The target is a cadherin domain of human cadherin-23, a component of the tip links of inner-ear hair cells. The site is a face of β-strands and their neighboring loops, and the binder is an antibody Fv.

Target sequence: LNPIQTVSVLESAEPGTVIANITAIDHDLNPKLEYHIVGIVAKDDTDRLVPNQEDAFAVNINTGSVMVKSPMNRELVATYEVTLSVIDNASDLPERSVSVPNAKLTVNVLDVNDNTPQF

Starting binder: VH: EVQLLESGGGLVQPGGSLRLSCAASGFYFRLFRMSWVRQAPGKGLEWVSSINFDGSSTYYADSVKGRFTISRDNSKNTLYLQMNSLRAEDTAVYYCARFDIYESERQNDEDVWGQGTTVTVSS VL: QAVLTQPASLSASPGASASLTCTLRSGINVGGYSPYWYQQKPGSPPQYLLRYLSDSVKQQGSGVPSRFSGSKDASANAGILLISGLQSEDEADYYCMIRDVAVFVFGGGTKLTVL

Predicted complex (target, then binder):
């Protein structure tokens, strides 16, 4: 299964804030699952790529919880696409581990003034 | 014990071909962007090529586009560089590198370089 | 017109500080990039030292002494590698690098001579 999730996050979110949980459906049958970020694509509000965003998020390897790692700035990045790989490491050897389909997380960054009524 | 071990270098005539290999161990190879970097004798470092974790995107320096092909076999934990139409200016030590640009919980994954393999293009 | 420019050489005395610069080409703002730094001694592969995006987003390589640090000088559009308390073993070539989705670019390197 290759689920796509979309979340919205205020740019004021503190580092360490959990924004999503990526959990494989068969987690109970595969207790040695590991969750890794393998790609982050960042775009501004004109859909142009924003470089050097590899430190934007982190993932808990055991739980699949994705969290803010670096302070966000809506004027710099409007949208992130985070790609995660889930590894079944039943053998406990990196060379013998098995991948499952990637998960994708879309993060929409909201301005702190988004709660202000539109005029 | 993360290791990158290059092989396949040697002496070749201009216009010739070589294939470099980089055997990786001690980490989940298929999670990482991998790169080739070269250094001509007495010169600085020059990025050559990169490939993303699953091989779906490849990138090349202008100096090698159309002549070099980067590839990977994630089932064998091996990175490759096919070098065709070699020129004297391709003479260099070629390094395999893991340039980790994404983090998991570990926080301190860092760049890893191989020992290098020497390519000499000489008539 | 090079993307990254480093002075070819720099000399400093033992115990002093050396400030190695990595200047980005006009049109590329250092504030949006993480300079990476590498040390290379003769006959050896490069060794990772550190990267610096900001004071809150930076990384020191394993085993790299704390006297090595990174910063940026926005007015000079440059990444900075500072080495304080220079020791003779710090004599080496130093390279900076920036990373993008599609392109990795090295500076030309600085040869640091300690006395």
């Amino acid at each position: 299964l290759n689920p796509i999730q979309t979340v919205s996050v205020l740019e004021s979110a503190e580092p360490g804030t959990v924004i999503a949980n990526i959990t494989a459906i068969d987690h109970d049958l595969n207790p040695k699952l590991e969750y890794h970020i393998v790609g982050i694509v960042a775009k501004d509000d004109t859909d142009r790529l924003v470089p050097n965003q590899e430190d934007a998020f982190a993932v808990n390897i055991n739980t699949g919880s994705v969290m803010v790692k670096s302070p966000m700035n809506r004027e710099l990045v409007a949208t992130y696409e985070v790609t995660l790989s889930v590894i079944d490491n039943a053998s406990d050897l990196p060379e013998r581990s098995v991948s499952v389909p990637n998960a994708k997380l879309t993060v929409n960054v909201l301005d702190v003034n988004d709660n202000t009524p539109q005029f | 014990e993360v290791q990158l071990l290059e092989s396949g270098g040697g002496l070749v005539q201009p216009g010739g071909s070589l294939r470099l290999s980089c055997a990786a161990s001690g980490f989940y190879f298929r999670l990482f962007r991998m790169s080739w970097v070269r250094q001509a004798p007495g010169k600085g470092l020059e990025w050559v090529s990169s490939i993303n974790f699953d091989g779906s995107s490849t990138y090349y320096a202008d100096s090698v586009k159309g002549r070099f092909t980067i590839s990977r076999d994630n089932s064998k934990n091996t990175l490759y560089l096919q070098m065709n139409s070699l020129r004297a200016e391709d003479t260099a030590v070629y390094y395999c590198a893991r340039f980790d640009i994404y983090e998991s919980e570990r926080q301190n994954d860092e760049d890893v370089w191989g020992q290098g393999t020497t390519v000499t293009v000489s008539s | 017109q090079a993307v990254l420019t480093q002075p070819a050489s720099l000399s400093a005395s033992p115990g002093a500080s050396a400030s190695l610069t990595c200047t980005l080409r006009s049109g590329i703002n250092v504030g949006g990039y993480s300079p990476y730094w590498y040390q290379q001694k003769p006959g050896s592969p490069p060794q990772y030292l550190l990267r610096y995006l900001s004071d809150s987003v930076k990384q020191q390589g394993s085993g790299v002494p704390s006297r090595f640090s990174g910063s940026k000088d926005a007015s000079a559009n440059a990444g900075i590698l500072l080495i304080s308390g220079l020791q003779s073993e710090d004599e080496a070539d130093y390279y900076c690098m920036i990373r993008d989705v599609a392109v990795f670019v090295f500076g030309g390197g600085t040869k640091l001579t300690v006395l």

Residues are numbered sequentially along each chain, without an antibody numbering scheme. All structures and binding changes here come from computer prediction, not laboratory measurement. Each variant is built on and compared with the reference, the best design so far.

## Variant 1

Problem: What would you expect heavy-chain L31I and R106N together to do to binding?

Solution: They are predicted to strengthen it, and this becomes the reference. In CDR-H1, I31 keeps leucine's packing against target H36 and I87 but loses V38. In CDR-H3, R106 only grazes target I61, whereas N106 hydrogen-bonds to its backbone. The short amide may suit this loop, but neither substitution can be credited alone.

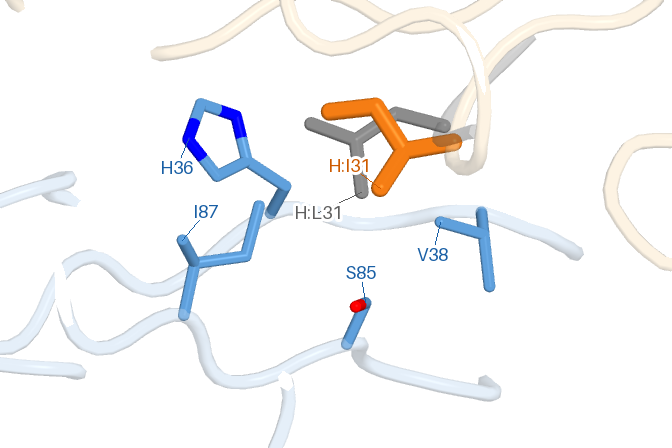
Heavy-chain L31I, with the old side chain gray, the new one orange, and target H36, V38, S85 and I87 blue. In every panel, a dashed line is a polar contact in that particular model; a bond that most other predictions lack is treated as absent in the text.

## Variant 2

Problem: Does heavy-chain I101L strengthen or weaken the complex?

Solution: It is predicted to do neither, so the reference stays. This CDR-H3 position stops resting against target E54, while heavy-chain R33 gains a salt bridge to that glutamate, possibly compensating.

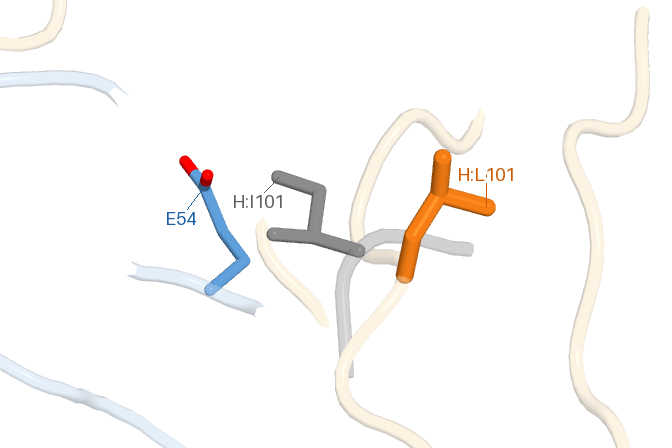
Heavy-chain I101L with target E54.

## Variant 3

Problem: Do heavy-chain Y28K and N108D together hurt binding?

Solution: Yes, predicted binding suffers. In CDR-H1, Y28 hydrogen-bonds to target E34 and N89 and lies against E34, I87 and P94. Lysine forms a salt bridge with E34 and still reaches I87 and N89, but loses P94. Position 108 in CDR-H3 has no stable target contact before or after. The missing ring is a plausible cause, though the pairing leaves this uncertain.

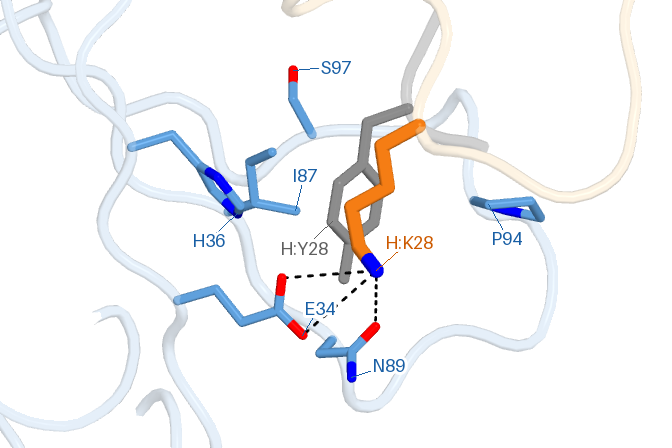
Heavy-chain Y28K with target E34, I87, N89 and P94.

## Variant 4

Problem: How would you expect heavy-chain I31E with light-chain D100K to affect binding?

Solution: They are predicted to weaken it, and the antibody adopts a different pose. Heavy-chain 31 leaves target H36 and I87 for V18, while light-chain 100, in CDR-L3, brushes target P31 instead of P51 and N52. A carboxylate may be unwelcome beside nonpolar I87, but the light-chain charge reversal could also be responsible.

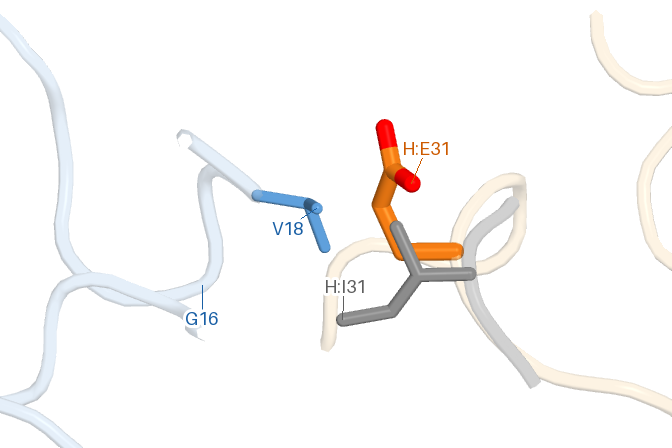
Heavy-chain I31E with target G16 and V18, the old binder overlaid on the new pose.

## Variant 5

Problem: Does heavy-chain F53Y make the complex stronger or weaker?

Solution: Stronger, by prediction, and this becomes the reference. The CDR-H2 ring still sits against target V38, and its added hydroxyl hydrogen-bonds to target N102. The gain probably comes from adding a polar contact without sacrificing packing.

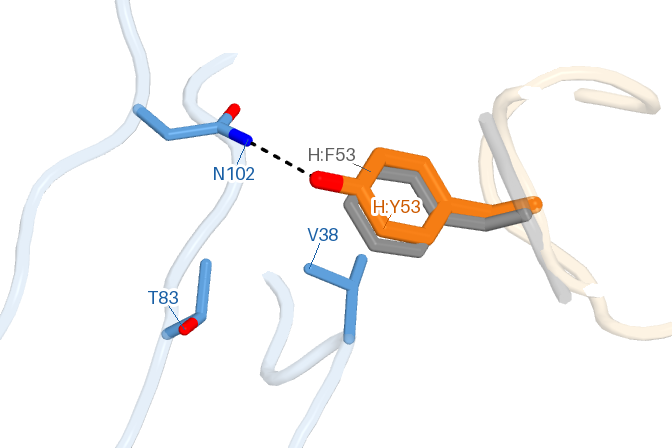
Heavy-chain F53Y with target V38, T83 and N102.

## Variant 6

Problem: Is binding harmed by heavy-chain N106D with light-chain R99L?

Solution: Yes, modelled binding weakens. Heavy-chain 106 trades its hydrogen bond to the target I61 backbone for one to N60; unlike asparagine, charged aspartate has no side-chain hydrogen to donate. In CDR-L3, light-chain 99 gives up a backbone hydrogen bond to target N52 and packs against E54. This variant alone cannot assign the loss to either substitution.

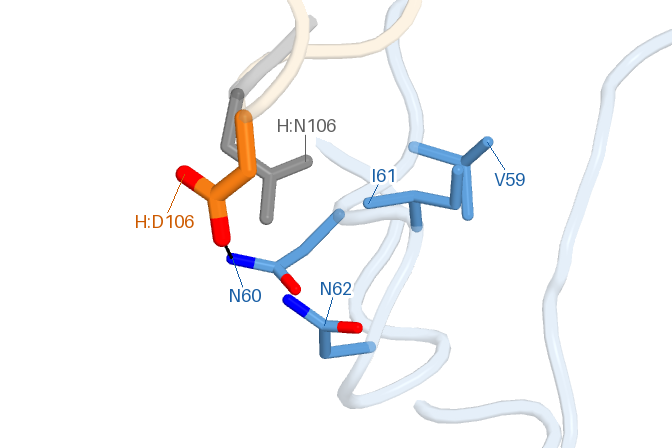
Heavy-chain N106D with target V59, N60, I61 and N62.

## Variant 7

Problem: What, if anything, should heavy-chain Y53N do to binding?

Solution: It is expected to weaken it. Asparagine still touches target V38, but the hydrogen bond to N102 disappears. This side chain is probably too short to serve both partners as tyrosine does.

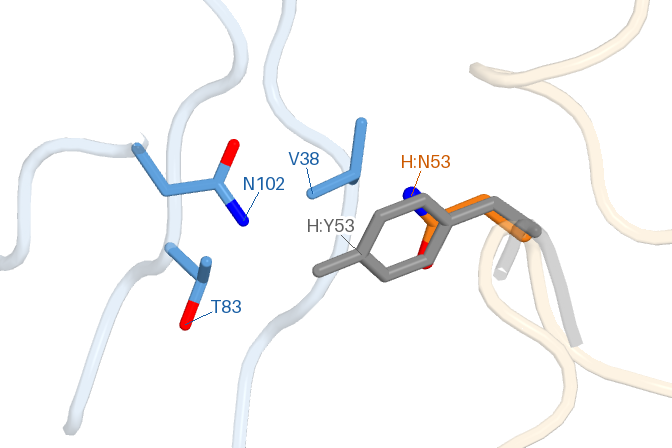
Heavy-chain Y53N with target V38, T83 and N102.

## Variant 8

Problem: Does light-chain R99L alone strengthen or weaken the complex?

Solution: It strengthens the modelled complex, and this becomes the reference. Leucine again replaces the backbone hydrogen bond to target N52 with packing against E54, perhaps along that residue's nonpolar stem. Light-chain Y33 gains a hydrogen bond to N52, although light-chain R51 loses its salt bridge to target D55. Since R99L helps alone, heavy-chain N106D is the likely liability in variant 6.

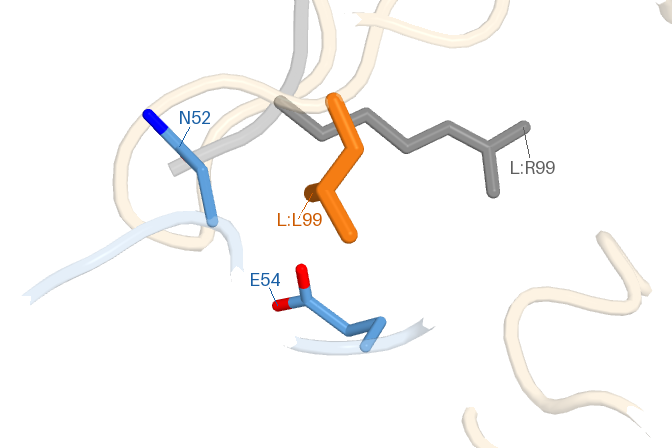
Light-chain R99L with target N52 and E54.

## Variant 9

Problem: Would light-chain Y33Q hurt binding?

Solution: Yes, predicted binding suffers greatly. In CDR-L1, Y33 both lies against target N52 and hydrogen-bonds to it. With glutamine the antibody cannot be placed reliably, so its contacts are unknown. A flexible amide may be a poor substitute for the ring's broad surface.

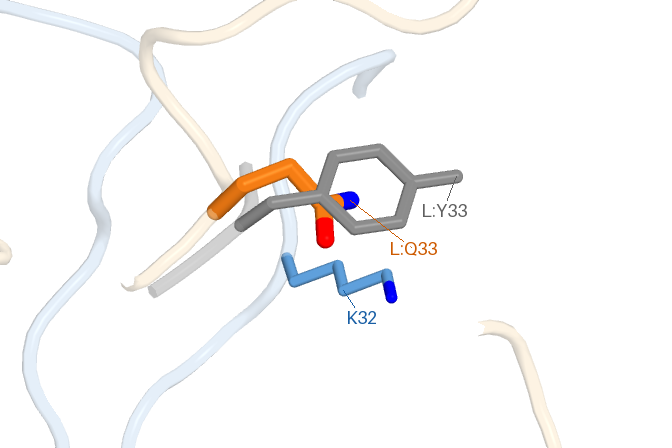
Light-chain Y33Q with target K32, the old binder overlaid on the new pose.

## Variant 10

Problem: What effect on binding would you expect from heavy-chain Y53H?

Solution: Weaker binding is predicted. Histidine keeps both the packing against target V38 and the hydrogen bond to N102, so the local contacts do not explain the loss. Elsewhere, heavy-chain Y28 loses packing against target H36, N89 and P94 while heavy-chain R30 gains packing, suggesting that the smaller ring shifts the fit.

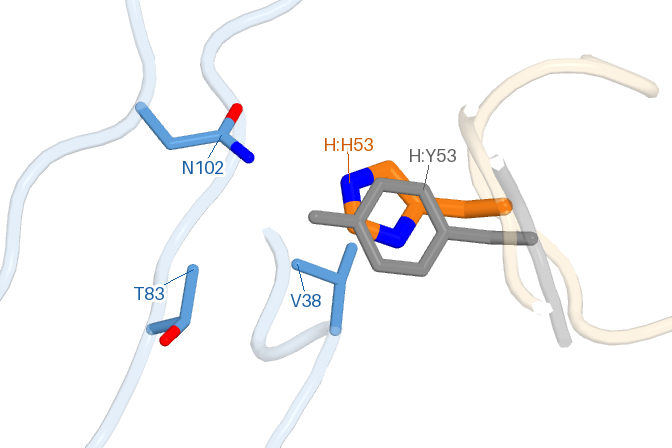
Heavy-chain Y53H with target V38, T83 and N102.

## Variant 11

Problem: Does heavy-chain E103S tighten or loosen the complex?

Solution: It is computed to loosen it. In CDR-H3, E103 rests against target D55 and A58. Serine keeps A58, touches K69 and hydrogen-bonds to D55 and K69. However, light-chain Y33 and D100 lose their hydrogen bonds to target N52, which may outweigh the local gains.

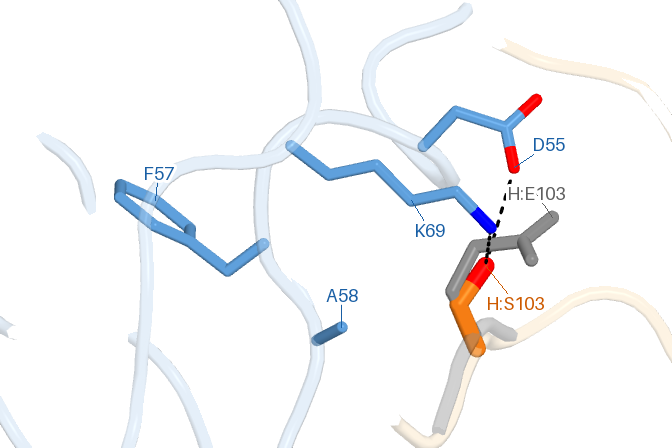
Heavy-chain E103S with target D55, F57, A58 and K69.

## Variant 12

Problem: Does binding suffer with heavy-chain N106S?

Solution: Yes, predicted binding falls sharply. Serine preserves the hydrogen bond to the target I61 backbone but loses asparagine's packing against N60 and hydrogen bond to N62. Together with the aspartate result, this suggests that the loop favors both the reach and the donor group of the amide.

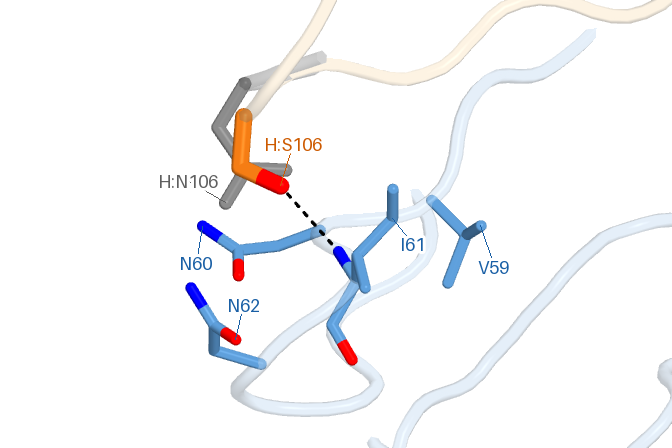
Heavy-chain N106S with target V59, N60, I61 and N62.

## Variant 13

Problem: How, if at all, should light-chain Y33S change binding?

Solution: It is predicted to weaken it greatly. Tyrosine packs and hydrogen-bonds at target N52, whereas the serine variant yields no trustworthy pose. Since neither serine nor glutamine replaces it, polarity without the ring appears insufficient.

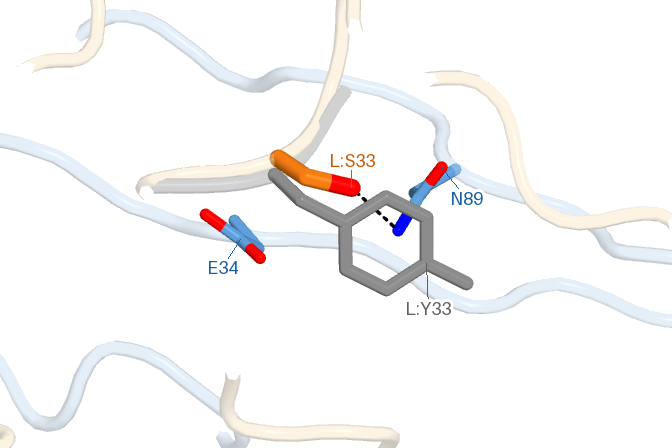
Light-chain Y33S with target E34 and N89, the old binder overlaid on the new pose.

## Variant 14

Problem: Does heavy-chain Y28K alone strengthen or weaken the complex?

Solution: It greatly weakens the modelled complex. Lysine again forms a salt bridge with target E34, hydrogen-bonds to N89 and touches I87, but tyrosine's packing across E34, H36, N89, P94 and S97 is gone. A complementary charge apparently cannot make up for that much lost surface.

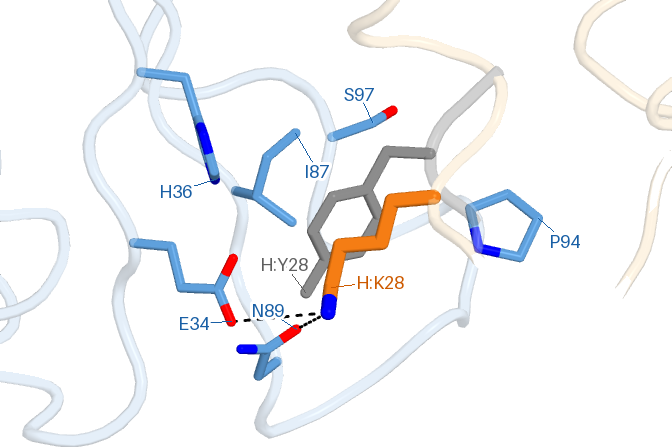
Heavy-chain Y28K with target E34, H36, I87, N89, P94 and S97.

## Variant 15

Problem: Would light-chain V57T harm binding?

Solution: Yes, the predicted loss is large. In CDR-L2, V57 leans on target K69, while the threonine variant has no dependable pose. Threonine has nearly the same shape but swaps a methyl for a hydroxyl, so nonpolar character may matter, though the contacts hardly explain so large an effect.

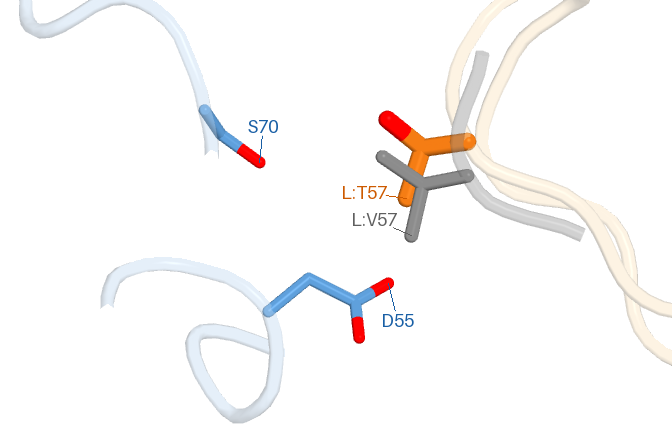
Light-chain V57T with target D55 and S70, the old binder overlaid on the new pose.

## What the target favors

The best design is variant 8, carrying heavy-chain L31I, F53Y and R106N and light-chain R99L. It is predicted to bind far better than the start, with a confidently modelled interface.

Final binder: VH: EVQLLESGGGLVQPGGSLRLSCAASGFYFRIFRMSWVRQAPGKGLEWVSSINYDGSSTYYADSVKGRFTISRDNSKNTLYLQMNSLRAEDTAVYYCARFDIYESENQNDEDVWGQGTTVTVSS VL: QAVLTQPASLSASPGASASLTCTLRSGINVGGYSPYWYQQKPGSPPQYLLRYLSDSVKQQGSGVPSRFSGSKDASANAGILLISGLQSEDEADYYCMILDVAVFVFGGGTKLTVL

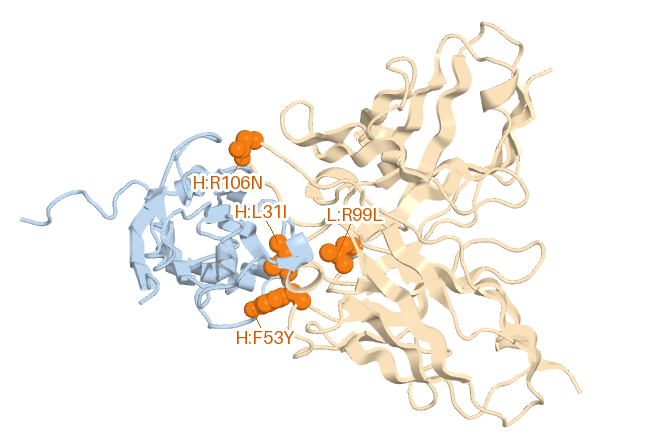
The final complex, with the target pale blue, the binder pale orange, and side chains that differ from the start as orange spheres.

On the heavy chain, the predictions favor tyrosines that both pack and hydrogen-bond: Y28 around target E34, I87 and N89, and Y53 between target V38 and N102. They also favor asparagine at 106 against target N60 to N62, and glutamate over serine at 103. Nonpolar I31 fits beside target H36 and I87, though it is never tested alone. Heavy-chain Y102 covers target I37 to I40 and heavy-chain E105 pairs backbones with target V59, but neither is varied.

On the light chain, the predictions favor tyrosine at 33 against target N52, valine at 57 beside target K69, and leucine at 99 against target E54.

They disfavor replacing the tested tyrosines with smaller or charged residues, shortening or acidifying heavy-chain N106, and adding a hydroxyl at light-chain 57. A new salt bridge or hydrogen bond does not ensure better predicted binding when other contacts are lost.